# Nanobody substitutions against a Helicobacter putative pre-16S rRNA nuclease

The target is the putative pre-16S rRNA nuclease from Helicobacter.

Target sequence: MQSILALDIGLKRIGIAKSIHNIPIPLPPILRKNRNQAAKEVSQVICDSKIQTLIVGIPKESETAAEMERRIKHFVALLEIPDNIKIHFVDESFSSFEALQRMQGSKKSKKKDGTLDSLAAMIILERFLMSQK

Starting nanobody, numbered sequentially rather than by an antibody scheme: QVQLVESGGGLVQAGGSLRLSCAASGFTVYDNSMRWYRQAPGKEREWVAAIIAGSDETYYADSVKGRFTISRDNAKNTVYLQMNSLKPEDTAVYYCNVLIEQPSGLVDQYWGQGTQVTVSA

Predicted starting complex, target first:
């Protein structure tokens, strides 16, 4: 199976993308109402998606990268991840910026309802898929 | 070589206490987030508690908050789960778990064999 799930763990929202036949598709983001609620919902998506690989974006190149990396890894420590799933932390530097540029190409101004976070997850997944060739 | 060995399970009456231990080798418990999970008969395995790499931050599932305490002893390279005010619904096999990040970004997940906790009414 080549099902892959990508997470972009943000402060208020968690962006999600899934690979279907090697094509990345954005999924609805999960709102972070509290830590345990978000972890439960993400864990359920991981389980329901029947994936072989989970990838999690880690920012490497910002002024807040170390703090964001710590927060992301703290959240991952709360997840229920089945034994058979391979887990990758991947560099997501500028994924949100690239997502915004893609929205500008569609002539739509960005909207802060979570669309950007799922687009960033899709970009993370696209980068990962290209690195596997 | 990574190994996790749980111990300390057993039979206890409701309201009682147990302390589980997870002796680790092949990595340092301070440098890696350590977690406890449990699996009751016929149920999915569920997360119970975590202690975070490089810190003393701890997190708990709502069902055990206030009753269970995760801790570690860096000198013994061991993680503990102190379980107080045990209830019959805490009956499960308890597993120690670690996520270890490789330089490539690959994260390996390791499990112990588990230790049985049985809480009688």
């Amino acid at each position: 199976m080549q099902s892959i799930l990508a997470l972009d763990i943000g402060l208020k929202r968690i962006g999600i993308a899934k690979s279907i036949h090697n094509i990345p598709i954005p999924l609805p983001p999960i709102l972070r109402k509290n830590r345990n609620q978000a972890a439960k919902e993400v864990s359920q998506v991981i389980c329901d998606s029947k994936i072989q690989t989970l990838i999690v974006g880690i920012p490497k190149e910002s002024e807040t990268a170390a703090e964001m990396e710590r927060r992301i890894k703290h959240f991952v420590a709360l997840l229920e991840i089945p034994d058979n799933i391979k887990i990758h932390f991947v560099d997501e530097s500028f994924s949100s910026f690239e997502a915004l540029q893609r929205m500008q190409g569609s002539k739509k101004s960005k909207k802060k309802d979570g669309t950007l976070d799922s687009l960033a997850a899709m970009i993370i997944l696209e980068r990962f898929l290209m690195s596997q060739k | 070589q990574v190994q996790l060995v749980e111990s300390g399970g057993g039979l206890v009456q409701a309201g009682g206490s147990l302390r589980l231990s997870c002796a680790a080798s092949g990595f340092t418990v301070y440098d890696n987030s350590m977690r406890w999970y449990r699996q009751a008969p016929g149920k999915e395995r569920e997360w119970v508690a975590a202690i975070i790499a490089g810190s003393d931050e701890t997190y708990y599932a709502d069902s055990v908050k206030g009753r269970f305490t995760i801790s570690r002893d860096n000198a013994k390279n061991t993680v503990y789960l102190q379980m107080n005010s045990l209830k019959p619904e805490d009956t499960a096999v308890y597993y120690c778990n670690v996520l270890i990040e490789q330089p490539s970004g690959l994260v390996d997940q390791y499990w112990g064999q588990g230790t049985q906790v049985t809480v009688s009414a």

All structures and binding outcomes here are computational predictions, and none has been measured.

## CDR and framework contacts around target residues 76 to 87

Trial 1 makes L99F in CDR3, and the predicted effect is strongly negative. The binder's Leu99 only grazes the target's Val76 and Ile87, and with phenylalanine there the nanobody cannot be placed reliably. Light contact need not mean spare room, and a rigid ring may not fit where leucine does.

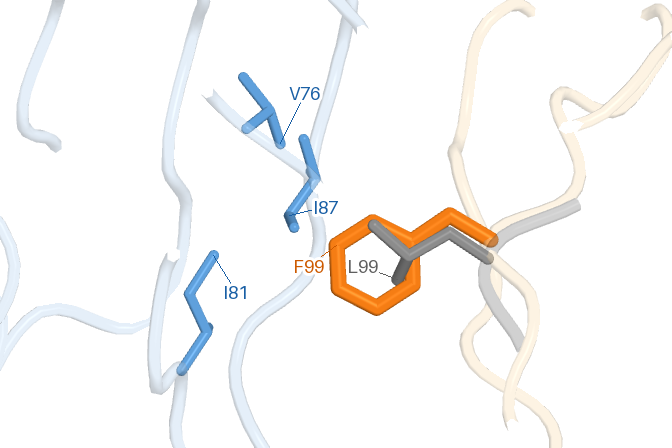
L99F beside target Val76, Ile81 and Ile87, with the old side chain gray, the new one orange and target residues blue. The close-ups each come from a single predicted structure, whose polar contacts are dashed; the text counts only contacts that most of the models share.

Trial 2, R35F in CDR1, scores far below the starting design. The binder's Arg35 rests against target Ala77 and hydrogen bonds to the backbone of Ala77 and Leu79, where a helix gives way to a loop. Helix ends often expose carbonyls that suit arginine. Phenylalanine cannot donate to them, which may be why no dependable binding mode emerges.

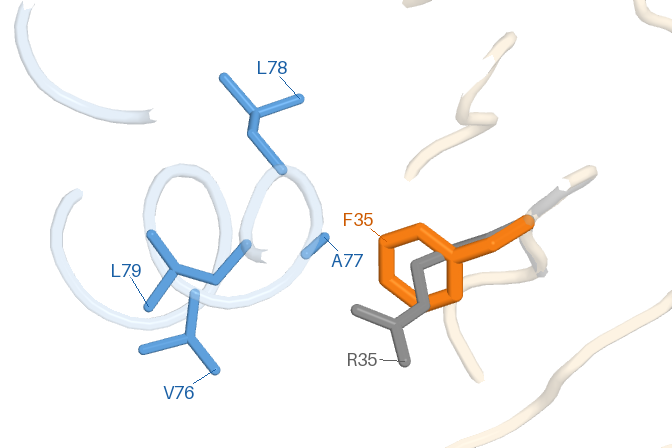
R35F overlaid on the earlier design's pose, near target Val76, Ala77, Leu78 and Leu79.

In trial 3, the CDR3 substitution Q109M is expected to reduce affinity sharply. The binder's Gln109 hydrogen bonds to the backbone of Ile81 in that same target loop. Methionine has a similar reach but no donor, and the complex becomes uncertain, suggesting that this position needs a polar tip.

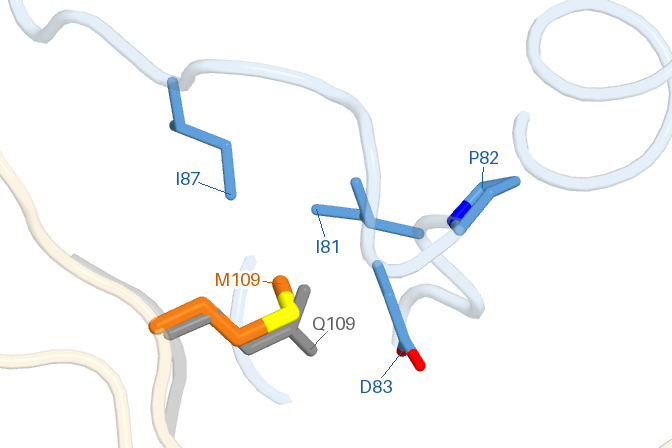
Q109M superimposed on the earlier pose, with target Ile81, Pro82, Asp83 and Ile87.

Trial 4 puts A50L into CDR2, with a negative predicted effect. Ala50 only brushes the target's Ala77 and Leu78, whereas leucine presses against both, and the binder's Tyr59 gains contacts with target Arg35 and His74. However, the binder's Arg35 and Trp47 lose their packing against Ala77 and Leu78, respectively, and its Tyr37 loses a hydrogen bond to the target's Leu79 backbone. The added bulk may simply displace its neighbors.

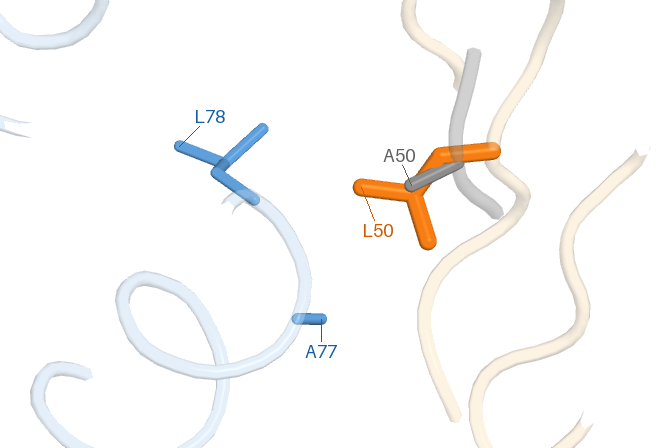
A50L next to target Ala77 and Leu78.

## The target strand at His88 and the helix at His74

Trial 5 is L106S in CDR3, which scores about level with the starting design. Leu106 lies against the target's His88, while serine makes only faint contact with Ile87 and His88. Leucine's packing apparently contributes little.

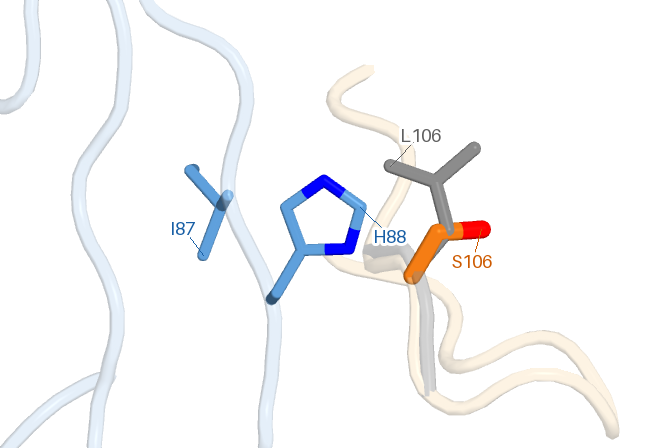
L106S alongside target Ile87 and His88.

With L106V in trial 6, the predicted effect is roughly neutral. Valine also just skims target Ile87 and His88, and the binder's Trp47 picks up a contact with target Glu80. Position 106 seems to tolerate a smaller side chain, polar or not. The starting design remains the best design so far.

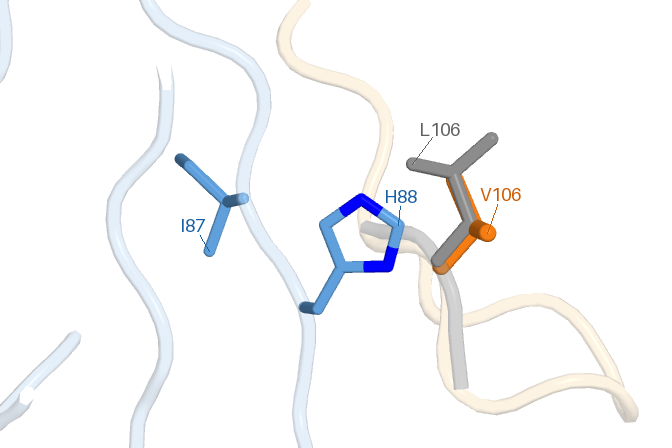
L106V alongside target Ile87 and His88.

Trial 7 introduces E57L in CDR2 and is expected to enhance affinity. Glu57 hydrogen bonds to His74 on the target helix, while leucine hardly reaches it, so the contacts do not explain the gain. One possibility is that the hydrogen bond does not repay the cost of stripping water from a carboxylate. E57L is carried forward.

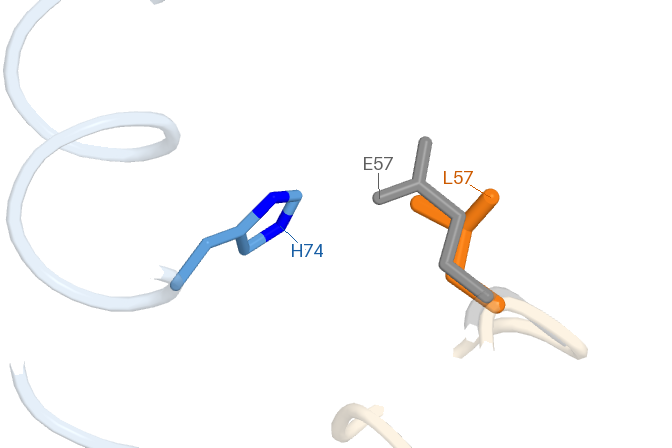
E57L near target His74.

Trial 8, G105E in CDR3, scores far below the best design so far. Gly105 pairs backbone to backbone with Phe89 on the target strand, and the glutamate variant has no trustworthy placement. A side chain need not prevent that bond, so the trouble may be negative charge near the target's Glu69 and Asp91.

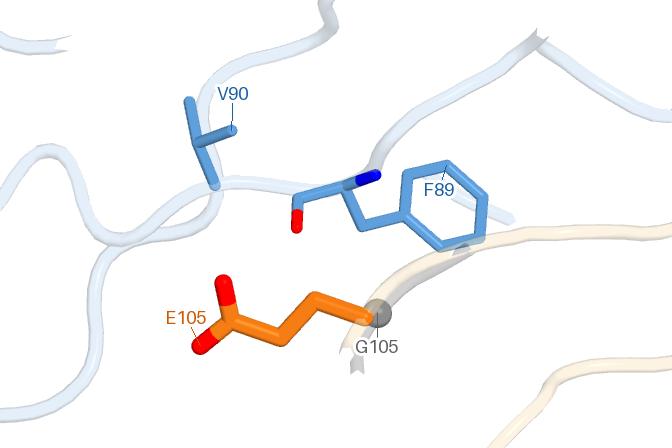
G105E laid over the earlier pose, beside target Phe89 and Val90.

## CDR3 along the target's loop and strand

For Q109R in trial 9, the predicted effect is positive. Arg109 keeps glutamine's hydrogen bond to the target's Ile81 backbone, adds bonds to the backbone of Pro82 and Ile85, lies against Ile81 and Asp83, and forms a salt bridge with Asp83. Together with the methionine result, this suggests that the loop rewards a long side chain rich in donors.

Elsewhere, the binder's Tyr59 engages target His74, and its Glu101 gains a salt bridge to target Lys60. The contacts lost with A50L disappear here too, so their loss alone probably does not explain trial 4. Q109R joins E57L in the best design so far.

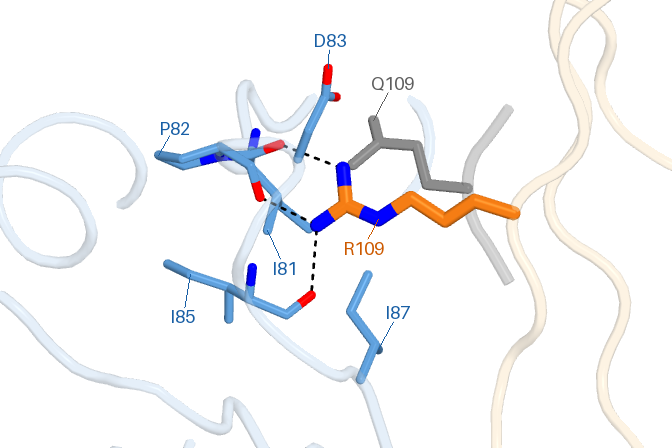
Q109R among target Ile81, Pro82, Asp83, Ile85 and Ile87.

Trial 10 makes V107I, which is expected to reduce affinity greatly. Val107 shares a backbone hydrogen bond with target Ile87 and sits against Ile87, His88 and Phe89. Isoleucine keeps all but the His88 contact. The contacts lost in trial 9 return, while the salt bridges from binder Glu101 to Lys60 and from Arg109 to Asp83 break. An extra methyl group might shift CDR3 along the strand, but these modest changes do not account well for so large a drop.

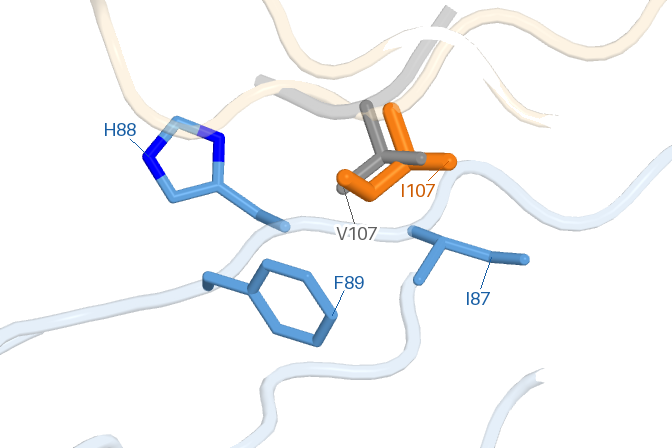
V107I against target Ile87, His88 and Phe89.

Trial 11 combines L99Y+E101R+G105D and scores far below the best design so far. Beforehand, Leu99 lightly touches target Val76 and Gly105 pairs with the Phe89 backbone. The binder's Glu101 leans on Phe89 and bridges to target Lys60 and Lys73, despite the nearby Glu69. The variant yields no reliable complex. A ring at 99, a positive charge facing lysines and an acid at 105 are all plausible causes that this trial cannot separate.

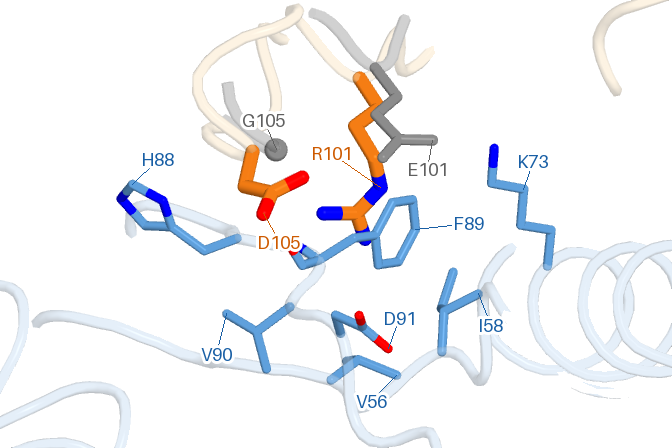
E101R+G105D overlaid on the earlier pose, with target residues including Lys73, Phe89 and Asp91.

## CDR2 and CDR3 across the helix and strand

In trial 12, I52P+G105R+L106W scores above the best design so far. In CDR2, Pro52 contacts target His74 as isoleucine does. Arg105 retains the backbone bond to target Phe89, rests against that residue and forms salt bridges with Glu69 and Asp91, although it also approaches Lys60 and Lys73. Trp106 spreads beyond leucine's His88 contact to the target's Thr53, Lys86, Ile87 and Phe128, and hydrogen bonds to His88.

Charge pairing and broader packing could both help, but no substitution can be credited alone. The salt bridges lost with V107I are lost here as well, and the same contacts return, so those bridges appear dispensable. All three substitutions are kept.

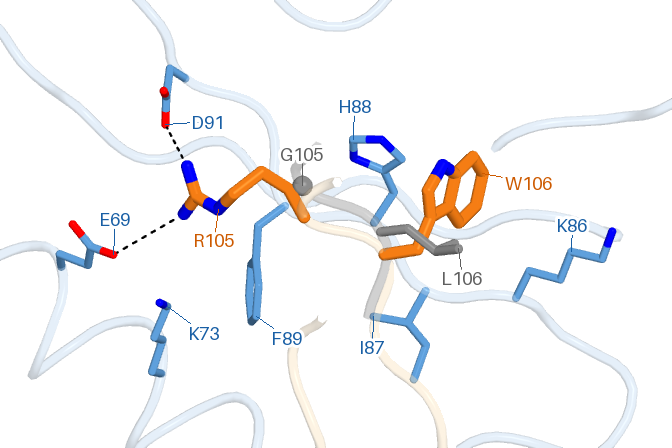
G105R+L106W with target residues including Glu69, Lys86, His88, Phe89 and Asp91.

Trial 13 applies L57A+Y59K+R105Y, and the predicted effect is strongly negative. In the best design so far, Leu57 and Tyr59 both meet target His74, Tyr59 also covers target Arg35 and Leu78, and Arg105 pairs with Glu69 and Asp91. The variant's position on the target is unresolved. Reduced packing, a lysine near the target's Arg35 and the loss of charge at 105 could each contribute.

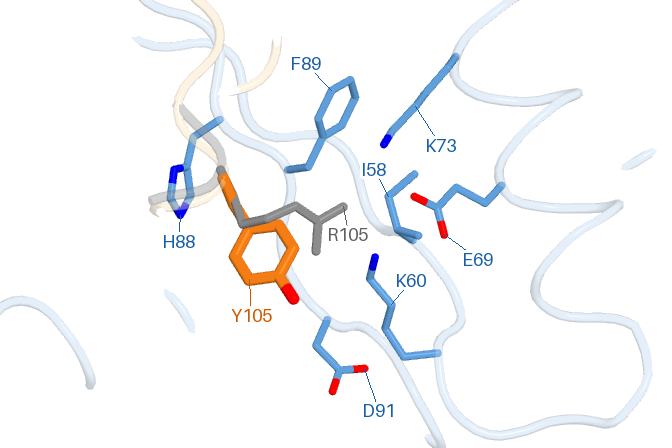
R105Y with target residues including Lys60, Glu69, Lys73, Phe89 and Asp91.

E101N, in trial 14, is expected to reduce affinity. The binder's Glu101 forms a salt bridge with target Lys73 and lies against Phe89, but the shorter, neutral asparagine scarcely reaches either. Binder Leu57 and Trp106 also lose touch with His74 and Phe128, respectively, while Leu99 settles against target Ala77. Glutamate's charge and reach probably both matter.

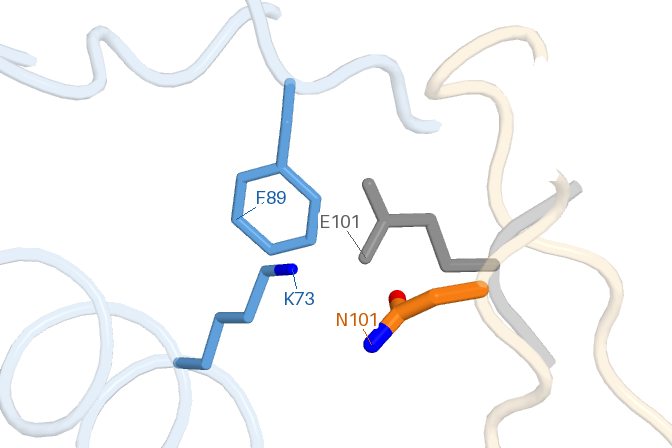
E101N near target Lys73 and Phe89.

Trial 15 makes L99I, which scores far below the best design so far. Leu99 has only glancing contact with target Val76 and Ala77, yet its isomer leaves the binding mode uncertain. The contacts do not explain this. Since phenylalanine also fares badly, leucine's particular shape may support the conformation of CDR3.

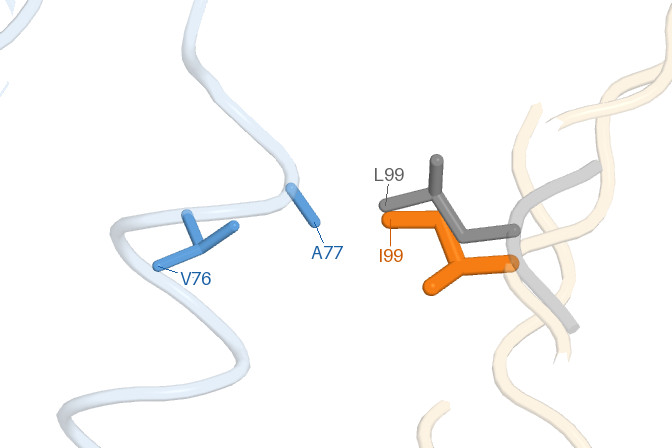
L99I beside target Val76 and Ala77.

Trial 16 brings together A50S+L57H+R105V, with a large negative predicted effect. Ala50 and Leu57, which sit against target Ala77 and His74, both become more polar, and valine cannot replace Arg105's salt bridges to Glu69 and Asp91. No convincing complex is predicted. This trial and trial 13 both remove Arg105, but both also replace Leu57, so neither isolates the cause.

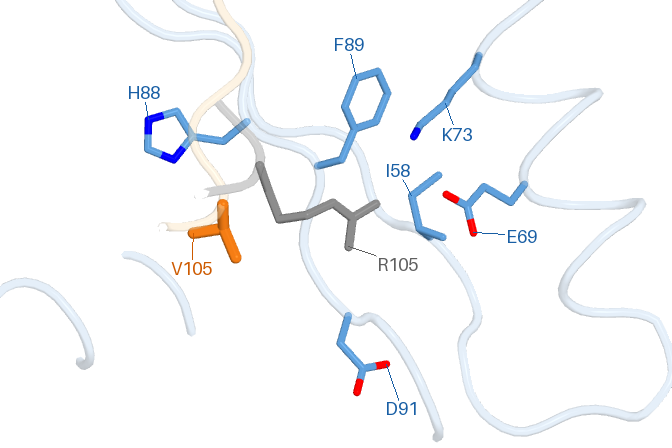
R105V with target residues including Glu69, Lys73, Phe89 and Asp91.

In trial 17, Y59P in CDR2 scores below the best design so far. Proline still contacts the target's Arg35, His74 and Leu78 but lacks tyrosine's hydrogen bond to His74. The binder's Asp62 also loses its packing against target Asn36, while Arg109 regains packing against Asp83. The missing hydroxyl may be responsible, or proline may distort the binder's backbone.

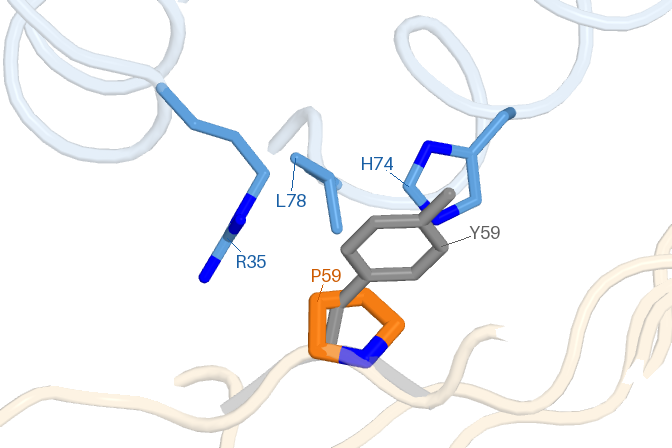
Y59P among target Arg35, His74 and Leu78.

## What this target wants from a binder

The best design overall comes from trial 12 and carries I52P+E57L+G105R+L106W+Q109R. It scores far above the starting design, and its interface is predicted with confidence.

Final sequence: QVQLVESGGGLVQAGGSLRLSCAASGFTVYDNSMRWYRQAPGKEREWVAAIPAGSDLTYYADSVKGRFTISRDNAKNTVYLQMNSLKPEDTAVYYCNVLIEQPSRWVDRYWGQGTQVTVSA

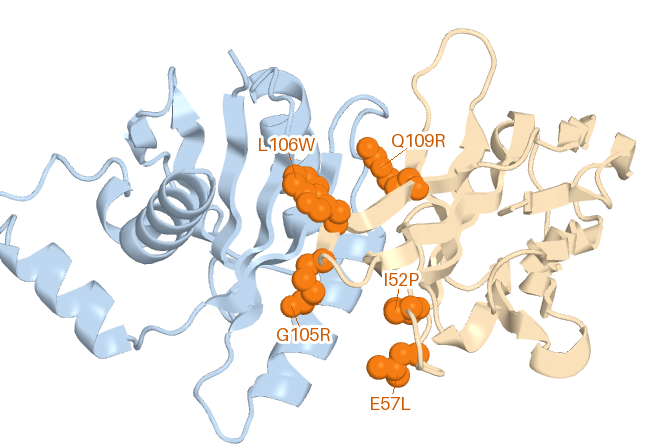
The whole final complex, with the target pale blue, the binder pale orange and the side chains that differ from the start as orange spheres.

The predictions favor a CDR3 that pairs its backbone with the target's Ile87 and Phe89 through positions 107 and 105. Along that stretch they prefer leucine at 99, valine at 107 and a glutamate at 101 that reaches target Lys73. Arginine at 105, facing target Glu69 and Asp91, and a broad tryptophan at 106 are favored as a set with Pro52.

At the target's helix end and loop, from Ala77 to Ile85, the predictions favor long hydrogen bond donors, with binder Arg35 and Arg109 engaging the backbone. Framework Arg45 pairs with target Glu80 and Asp83, and framework Tyr37, Trp47 and Trp111 add contacts, though none of these is varied. Around target His74, the preference is for leucine over glutamate at 57 and for a tyrosine at 59 that both packs and hydrogen bonds.

The changes to avoid, on these predictions, are hydrophobic replacements for the donors at 35 and 109, an acid at 105, loss of the acid at 101, bulk at 50 and proline at 59. Conservative substitutions also need care, since L99I and V107I are each expected to reduce affinity greatly.